Mutations in a minibinder designed against CsoR

The target was CsoR, a copper-sensing transcriptional repressor from Bacillota. The site was a mostly helical surface, with hydrophobic side chains flanked by polar and charged ones. All complexes were modeled, so the structures and binding outcomes are predictions rather than measurements.

Target sequence: MSNEKVLLRLKTARGQIDAVIKMIEDGRYCIDISNQLLAIQSLIKNANNEVLSNHLNNCVKNAVNEHDADQKIDEVIKLLSKL

Starting binder, 87 residues: PSPADRANNREIERALRRLARMYERAKAEPASRKRLAMLDRVLAEQKEVRAEARNPELKGQVRRAMIDVLYLIHKTNMDVNDIEAAQ

The two are predicted to dock like this:
Amino acid sequence: MSNEKVLLRLKTARGQIDAVIKMIEDGRYCIDISNQLLAIQSLIKNANNEVLSNHLNNCVKNAVNEHDADQKIDEVIKLLSKL
Amino acid sequence: PSPADRANNREIERALRRLARMYERAKAEPASRKRLAMLDRVLAEQKEVRAEARNPELKGQVRRAMIDVLYLIHKTNMDVNDIEAAQ
Repeated sequence: MSNEKVLLRLKTARGQIDAVIKMIEDGRYCIDISNQLLAIQSLIKNANNEVLSNHLNNCVKNAVNEHDADQKIDEVIKLLSKL
Repeated sequence: PSPADRANNREIERALRRLARMYERAKAEPASRKRLAMLDRVLAEQKEVRAEARNPELKGQVRRAMIDVLYLIHKTNMDVNDIEAAQ
């Protein structure tokens, strides 16, 4: 798992959440606030996609030969169905 | 191996060839919700074939094929997400 990329995306999202809070306190236009929230949502989605990409890459190597291969595959199926 | 085991092997091998063709048709589609729907169908059938396979090596082949489909679903989700974010 590449924790460095995931952490960077999450730290960026944290900073943007702080910025949106200030926009609301300053009475900024609701559409501007909404657009910024959508940008944050995209950062969180991309962080989650990176986590899953790293997990799938690890599973490709050895999942078919491991004792719990069916369970690992089914967990990924469930996660992907939520996206 | 019993006659039932040999019949099961032939059935699973036939299913794997059919599902591989379905996968390739989905892969040929551009990254889209249509491709996702096609891949979801392939995955659902692969789950049934995995459950029915008696031969451990064929069951392993089904698992590998399922992982390939899951990877393409994930990549397709990312591509669709990027297209929507750019709009």

The starting binder engaged the site mainly through its third helix, with L43 and R50 contributing from the second. Each trial mutated the incumbent, the best design at that point, and was compared with it. Mutations were carried forward only when the variant replaced the incumbent.

Trial 1, R63N/M78T/N81Y, ranked far worse. Binder R63 had lain against target V64 and I73 and formed a salt bridge with target D70, while binder M78 and N81 met target N49 and K45. Asparagine lacks arginine's reach and charge, a plausible cause, but the variant could not be placed reliably.

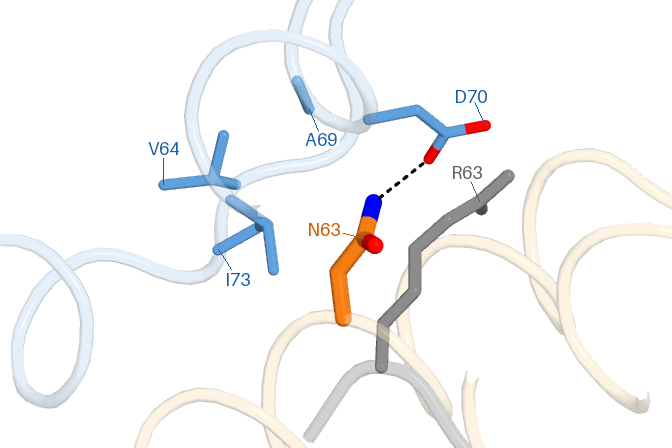
R63N near target V64, D70 and I73, with the old side chain gray, the new one orange and target residues blue. Here and below, any dashes link polar atoms that lie close in one sampled model; only those that persist from model to model count as bonds in the text.

In trial 2, R63S/I73M/N77S was much less likely to bind, by the model, and its position was uncertain. Serine could not supply the salt bridge of binder R63. The other mutations altered binder I73, which rested on target L80, and N77, which only grazed it.

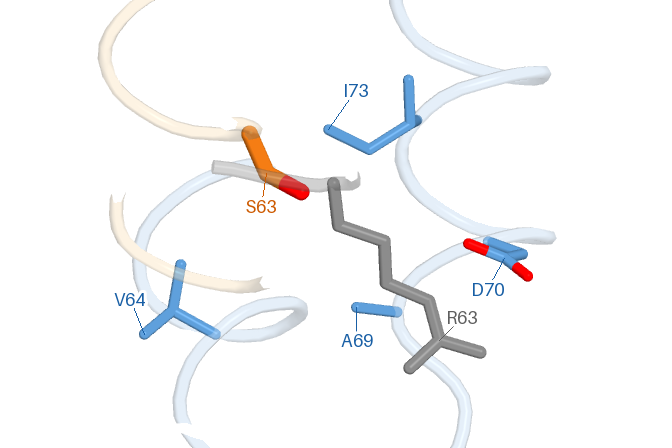
R63S beside target V64, A69, D70 and I73.

Trial 3 introduced A20R/R63L/I83E and ranked far lower, with no dependable pose. Binder A20 and I83 had made no lasting target contact, which pointed to position 63. Leucine offers a hydrophobic surface but no charge for target D70.

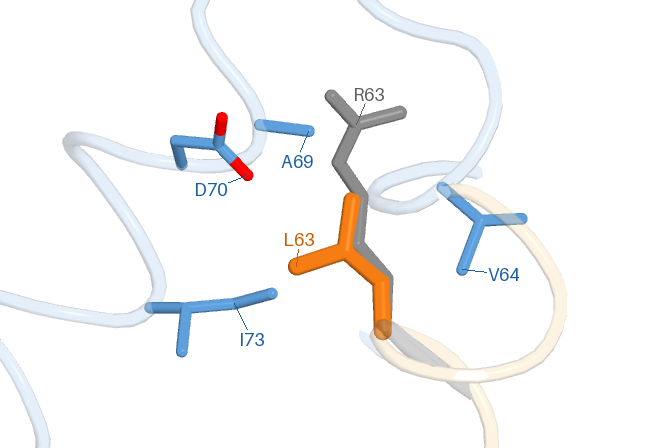
R63L laid onto the earlier design's pose, with target V64, D70 and I73.

Trial 4, K47L/E57K/Y71D, ranked better and became the incumbent. On the second helix, binder L47 brushed target D74, as lysine had, and also target I77. Binder position 57 stayed out of contact. On the third helix, Y71 had leaned on target L56, whereas D71 only skimmed L56 and K61, and binder H74 gained contact with target L80. An acid near that lysine may have been favorable, but these light contacts did not clearly explain the gain.

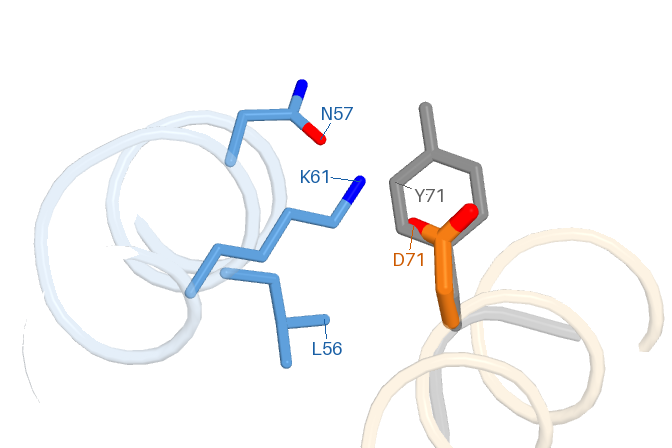
Y71D with target L56, N57 and K61.

The R50Y/D71S/I73L mutations of trial 5 were expected to hurt badly, and no reliable complex emerged. Binder R50 had formed salt bridges with target D70 and D74, which neutral tyrosine cannot do. Binder D71 and I73 had made only glancing contacts, making R50 the likelier cause.

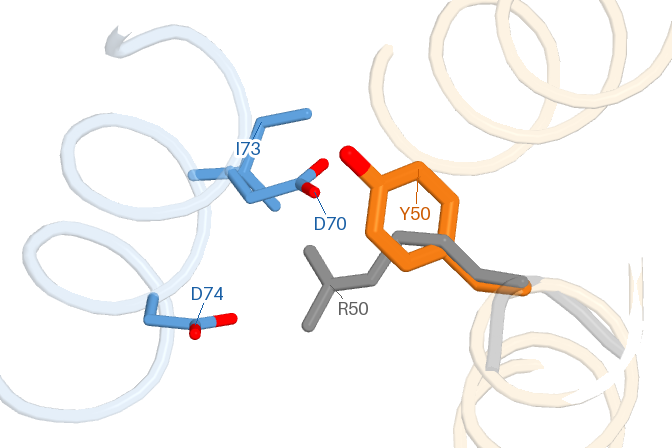
R50Y laid onto the earlier design's pose, with target D70, I73 and D74.

Trial 6, R50Y/R63K/N81Q, also ranked far worse and could not be placed with confidence. It removed both binder arginines that paired with target D70 and lengthened N81, which lightly touched target K45. Lysine kept the charge at 63, but that did not rescue the combination.

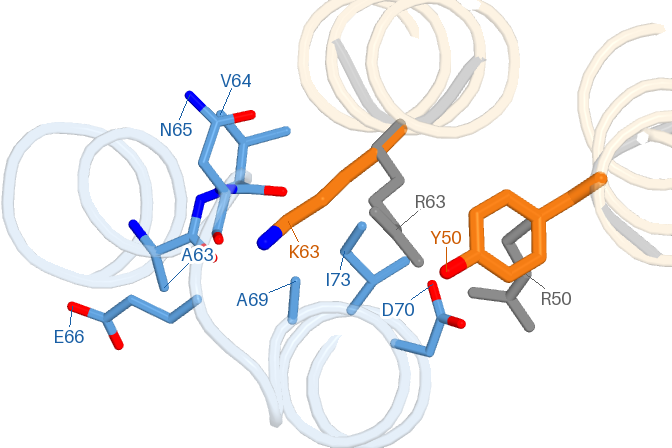
R63K and R50Y laid onto the earlier design's pose, with target V64, E66, D70 and I73.

For trial 7, L47M/R50K/M66L, the model made binding far less likely. Binder M47 lay more firmly against target I77, while L66 lost methionine's faint contact with it. Binder K50 kept the salt bridge to target D70 but not to D74, suggesting that arginine's broad charged head spans the acids better. Binder R63, R64 and I67 also lost contact with target V64, and R63 met target E66.

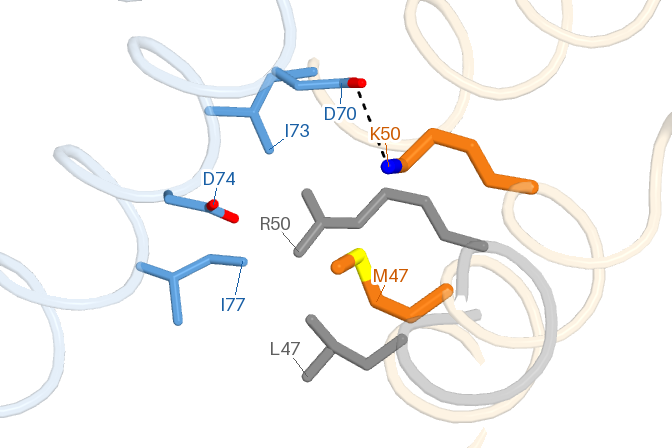
R50K and L47M with target D70, I73, D74 and I77.

Trial 8, L43R/R63I/M78Y, ranked far below the incumbent and yielded no trustworthy pose. It put a charge where binder L43 had covered hydrophobic target I77, removed the charge at 63, and placed a ring where M78 had met target N49. Any of these could have contributed.

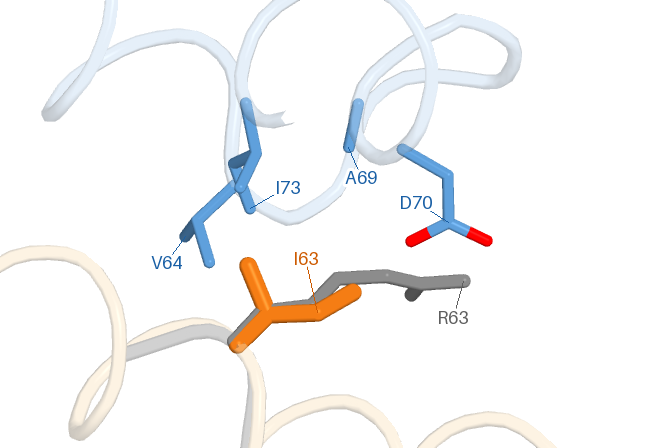
R63I laid onto the earlier design's pose, with target V64, D70 and I73.

In trial 9, L43M/R63Y/N81K was expected to hurt greatly, and the placement was unresolved. Methionine kept binder position 43 hydrophobic, but Y63 could not form a salt bridge with target D70, and K81 may have faced repulsion from target K45.

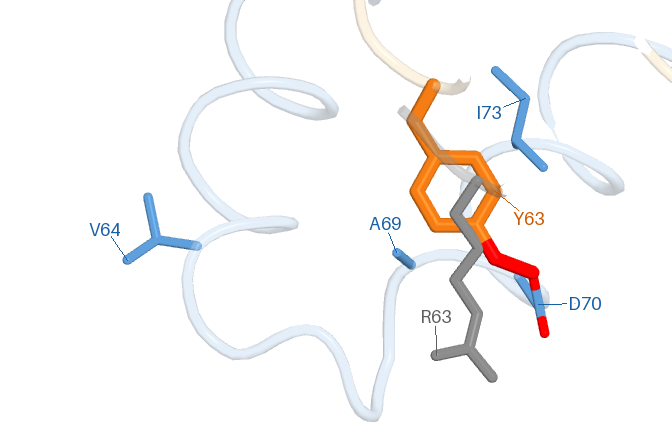
R63Y with target V64, A69, D70 and I73.

Trial 10, R50A/I67V/L70F, ranked far worse, without a credible pose. Alanine removed the salt bridges of binder R50. Valine shortened binder I67, which had nestled among target V60, K61, V64 and I73, and phenylalanine enlarged binder L70, which had fitted against target V76, I77 and L80. Lost charge and altered fit could not be separated.

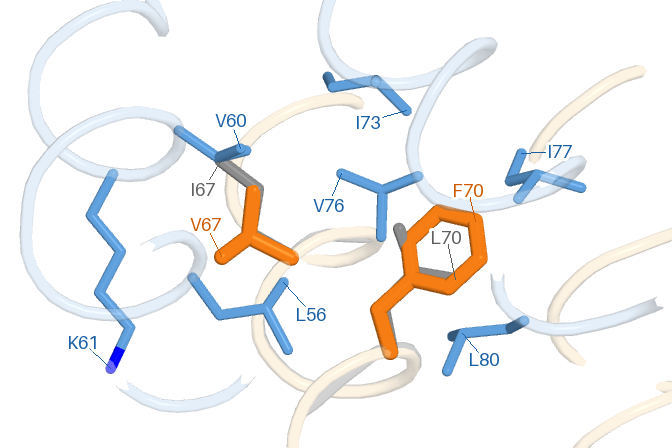
L70F and I67V laid onto the earlier design's pose, with target V60, K61, I73, V76, I77 and L80.

Trial 11, N9D/V42T/H74L, ranked far better and became the incumbent. Binder positions 9 and 42 had no stable target contact before or after. Binder H74 had hydrogen-bonded to target S53 and the backbone of N49. Leucine gave up those bonds and the contact with target L56, but still lay against N49, L52, S53 and L80. Binder I67 and L70 picked up target L56 while releasing V64 and V76, respectively, and binder R63 gained a hydrogen bond to the target V64 backbone. The leucine-lined pocket probably suited a nonpolar residue, although H74L was not tested alone.

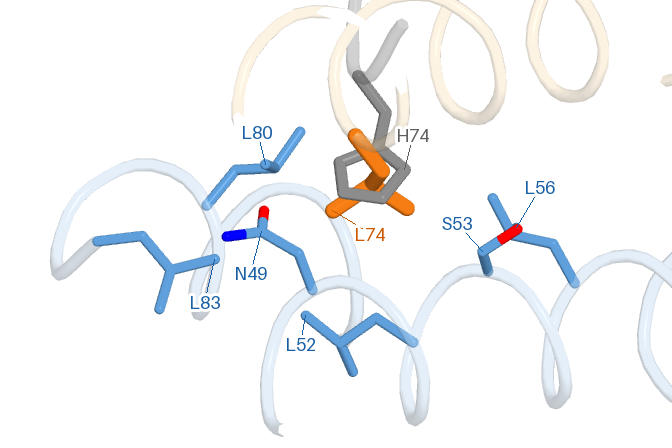
H74L among target N49, L52, S53, L56, L80 and L83.

With R63Y/I73S/M78K, trial 12 was much less likely to bind, by the model. Binder Y63 hydrogen-bonded to the target C59 backbone but lost the D70 salt bridge and the hold on V64. Binder S73 scarcely reached target L80. Binder M78 had rested on target N46, N49 and E50, whereas K78 sat near target R9, where like charges probably repelled.

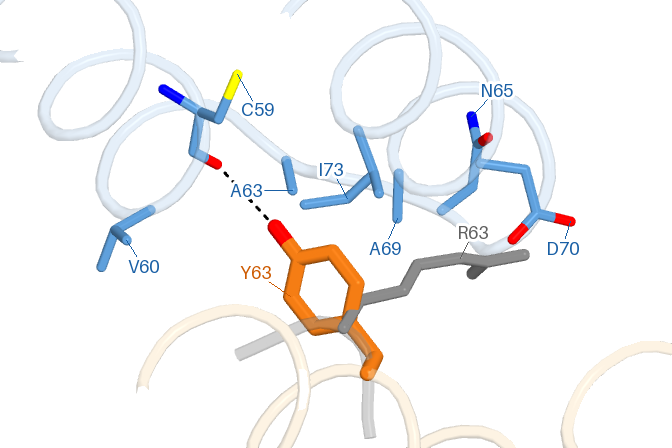
R63Y with target C59, A69, D70 and I73.

Trial 13, R64L/L70I/D71F, ranked worse. Binder L64 still met target V64, and I70 kept target L56 and I77 while adding L80. Binder D71 had been hydrogen-bonding to target S53 and N57, and phenylalanine replaced those bonds with packing on S53, L56 and N57. The added packing apparently did not compensate.

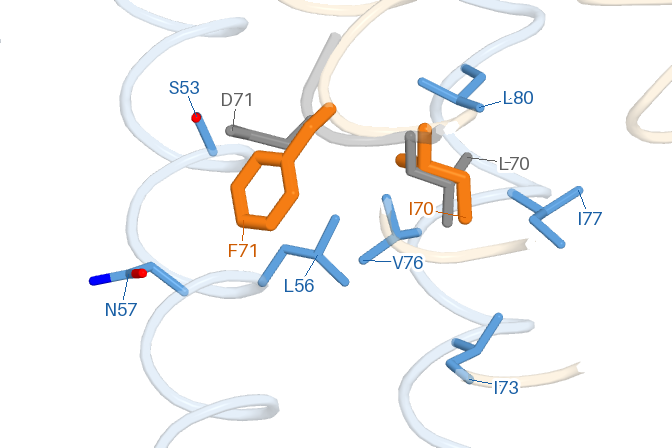
L70I and D71F with target S53, L56, N57, I77 and L80.

In trial 14, L47Y/R50S/N81P ranked far worse. Binder Y47 gained a hydrogen bond to target D74 and leaned on I77, but S50 lost the salt bridges and only grazed target D70. Proline, which tends to disrupt helices, removed the hydrogen bond from binder N81 to target N46, and binder D82 lost its bond to N46 too.

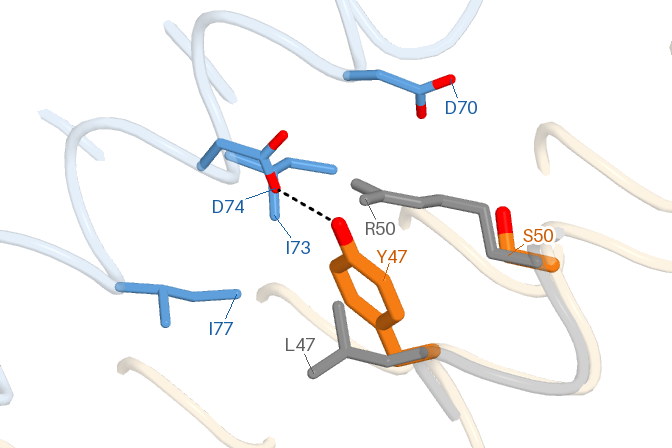
R50S and L47Y with target D70, I73, D74 and I77.

The R63K/D71G/N81E combination of trial 15 was expected to hurt substantially. Binder K63 formed salt bridges with target E66 and D70 but lost target V64 and A69, suggesting that charge was only part of arginine's role. Binder G71 gave up the hydrogen bonds to target S53 and N57. Binder E81 traded target N46 for a hydrogen bond to S42 and a salt bridge with K45.

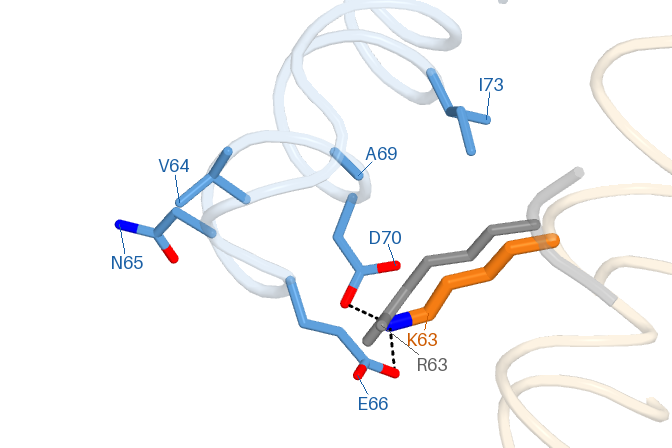
R63K with target V64, E66, A69, D70 and I73.

Trial 16, L43H/I73V/K75E, ranked lower. Binder H43 and V73 retained their contacts with target I77 and L80, and E75 lost a faint one with target S53. The contacts explained little, though polar histidine and smaller valine may have covered their hydrophobic partners less well.

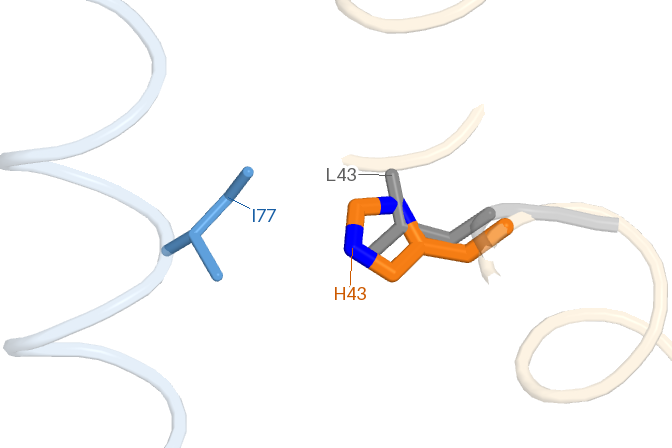
L43H against target I77.

Trial 17, D71L/I73A/M78K, was less likely to bind, by the model. Binder L71 lay against target S53 and L56 without aspartate's hydrogen bonds, A73 hardly reached target L80, and K78 again approached positively charged target R9. Binder R63 kept its identity but lost target V64 and A69.

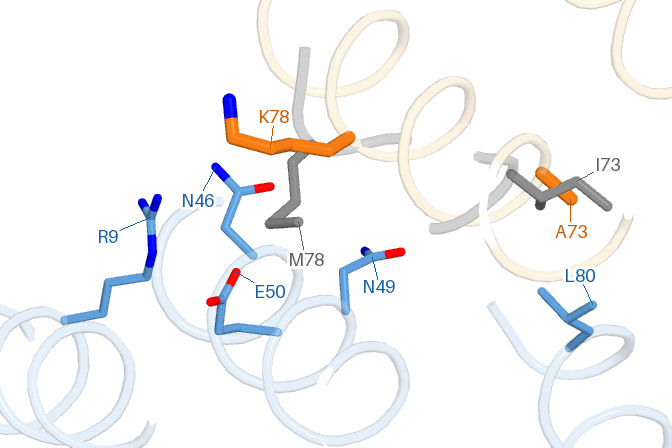
M78K and I73A with target R9, N46, N49, E50 and L80.

The best design was that of trial 11, carrying K47L/E57K/Y71D and N9D/V42T/H74L. It ranked far better than the start, with a confidently predicted interface.

Final sequence: PSPADRANDREIERALRRLARMYERAKAEPASRKRLAMLDRTLAEQLEVRAEARNPKLKGQVRRAMIDVLDLILKTNMDVNDIEAAQ

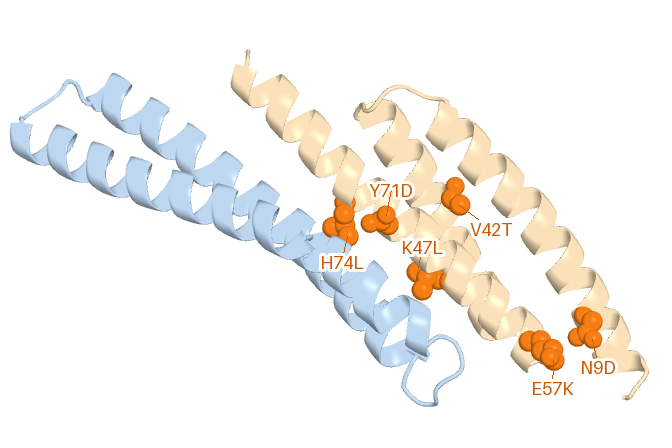
The final complex, with the target pale blue, the binder pale orange and side chains that differ from the start as orange spheres.

The predictions favored arginine at binder positions 50 and 63, the first bridging target D70 and D74, the second pairing with D70 and holding V64. Every variant that replaced either ranked far worse, even with lysine, although other mutations always came along. They also favored aliphatic binder residues, L43, I67, L70, I73 and L74, over the target's hydrophobic face of L52, L56, V60, I73, I77 and L80.

At the polar edge, the favored design used binder D71 to hydrogen-bond with target S53 and N57, N77 with target N49, and N81 and D82 with target N46, while M78 supplied uncharged packing. Beyond losing either arginine, the changes to avoid, as inferred from combined mutations, were shrinking binder I73, making L43 polar, removing the hydrogen bonds of D71, and putting a positive charge at 78 near target R9.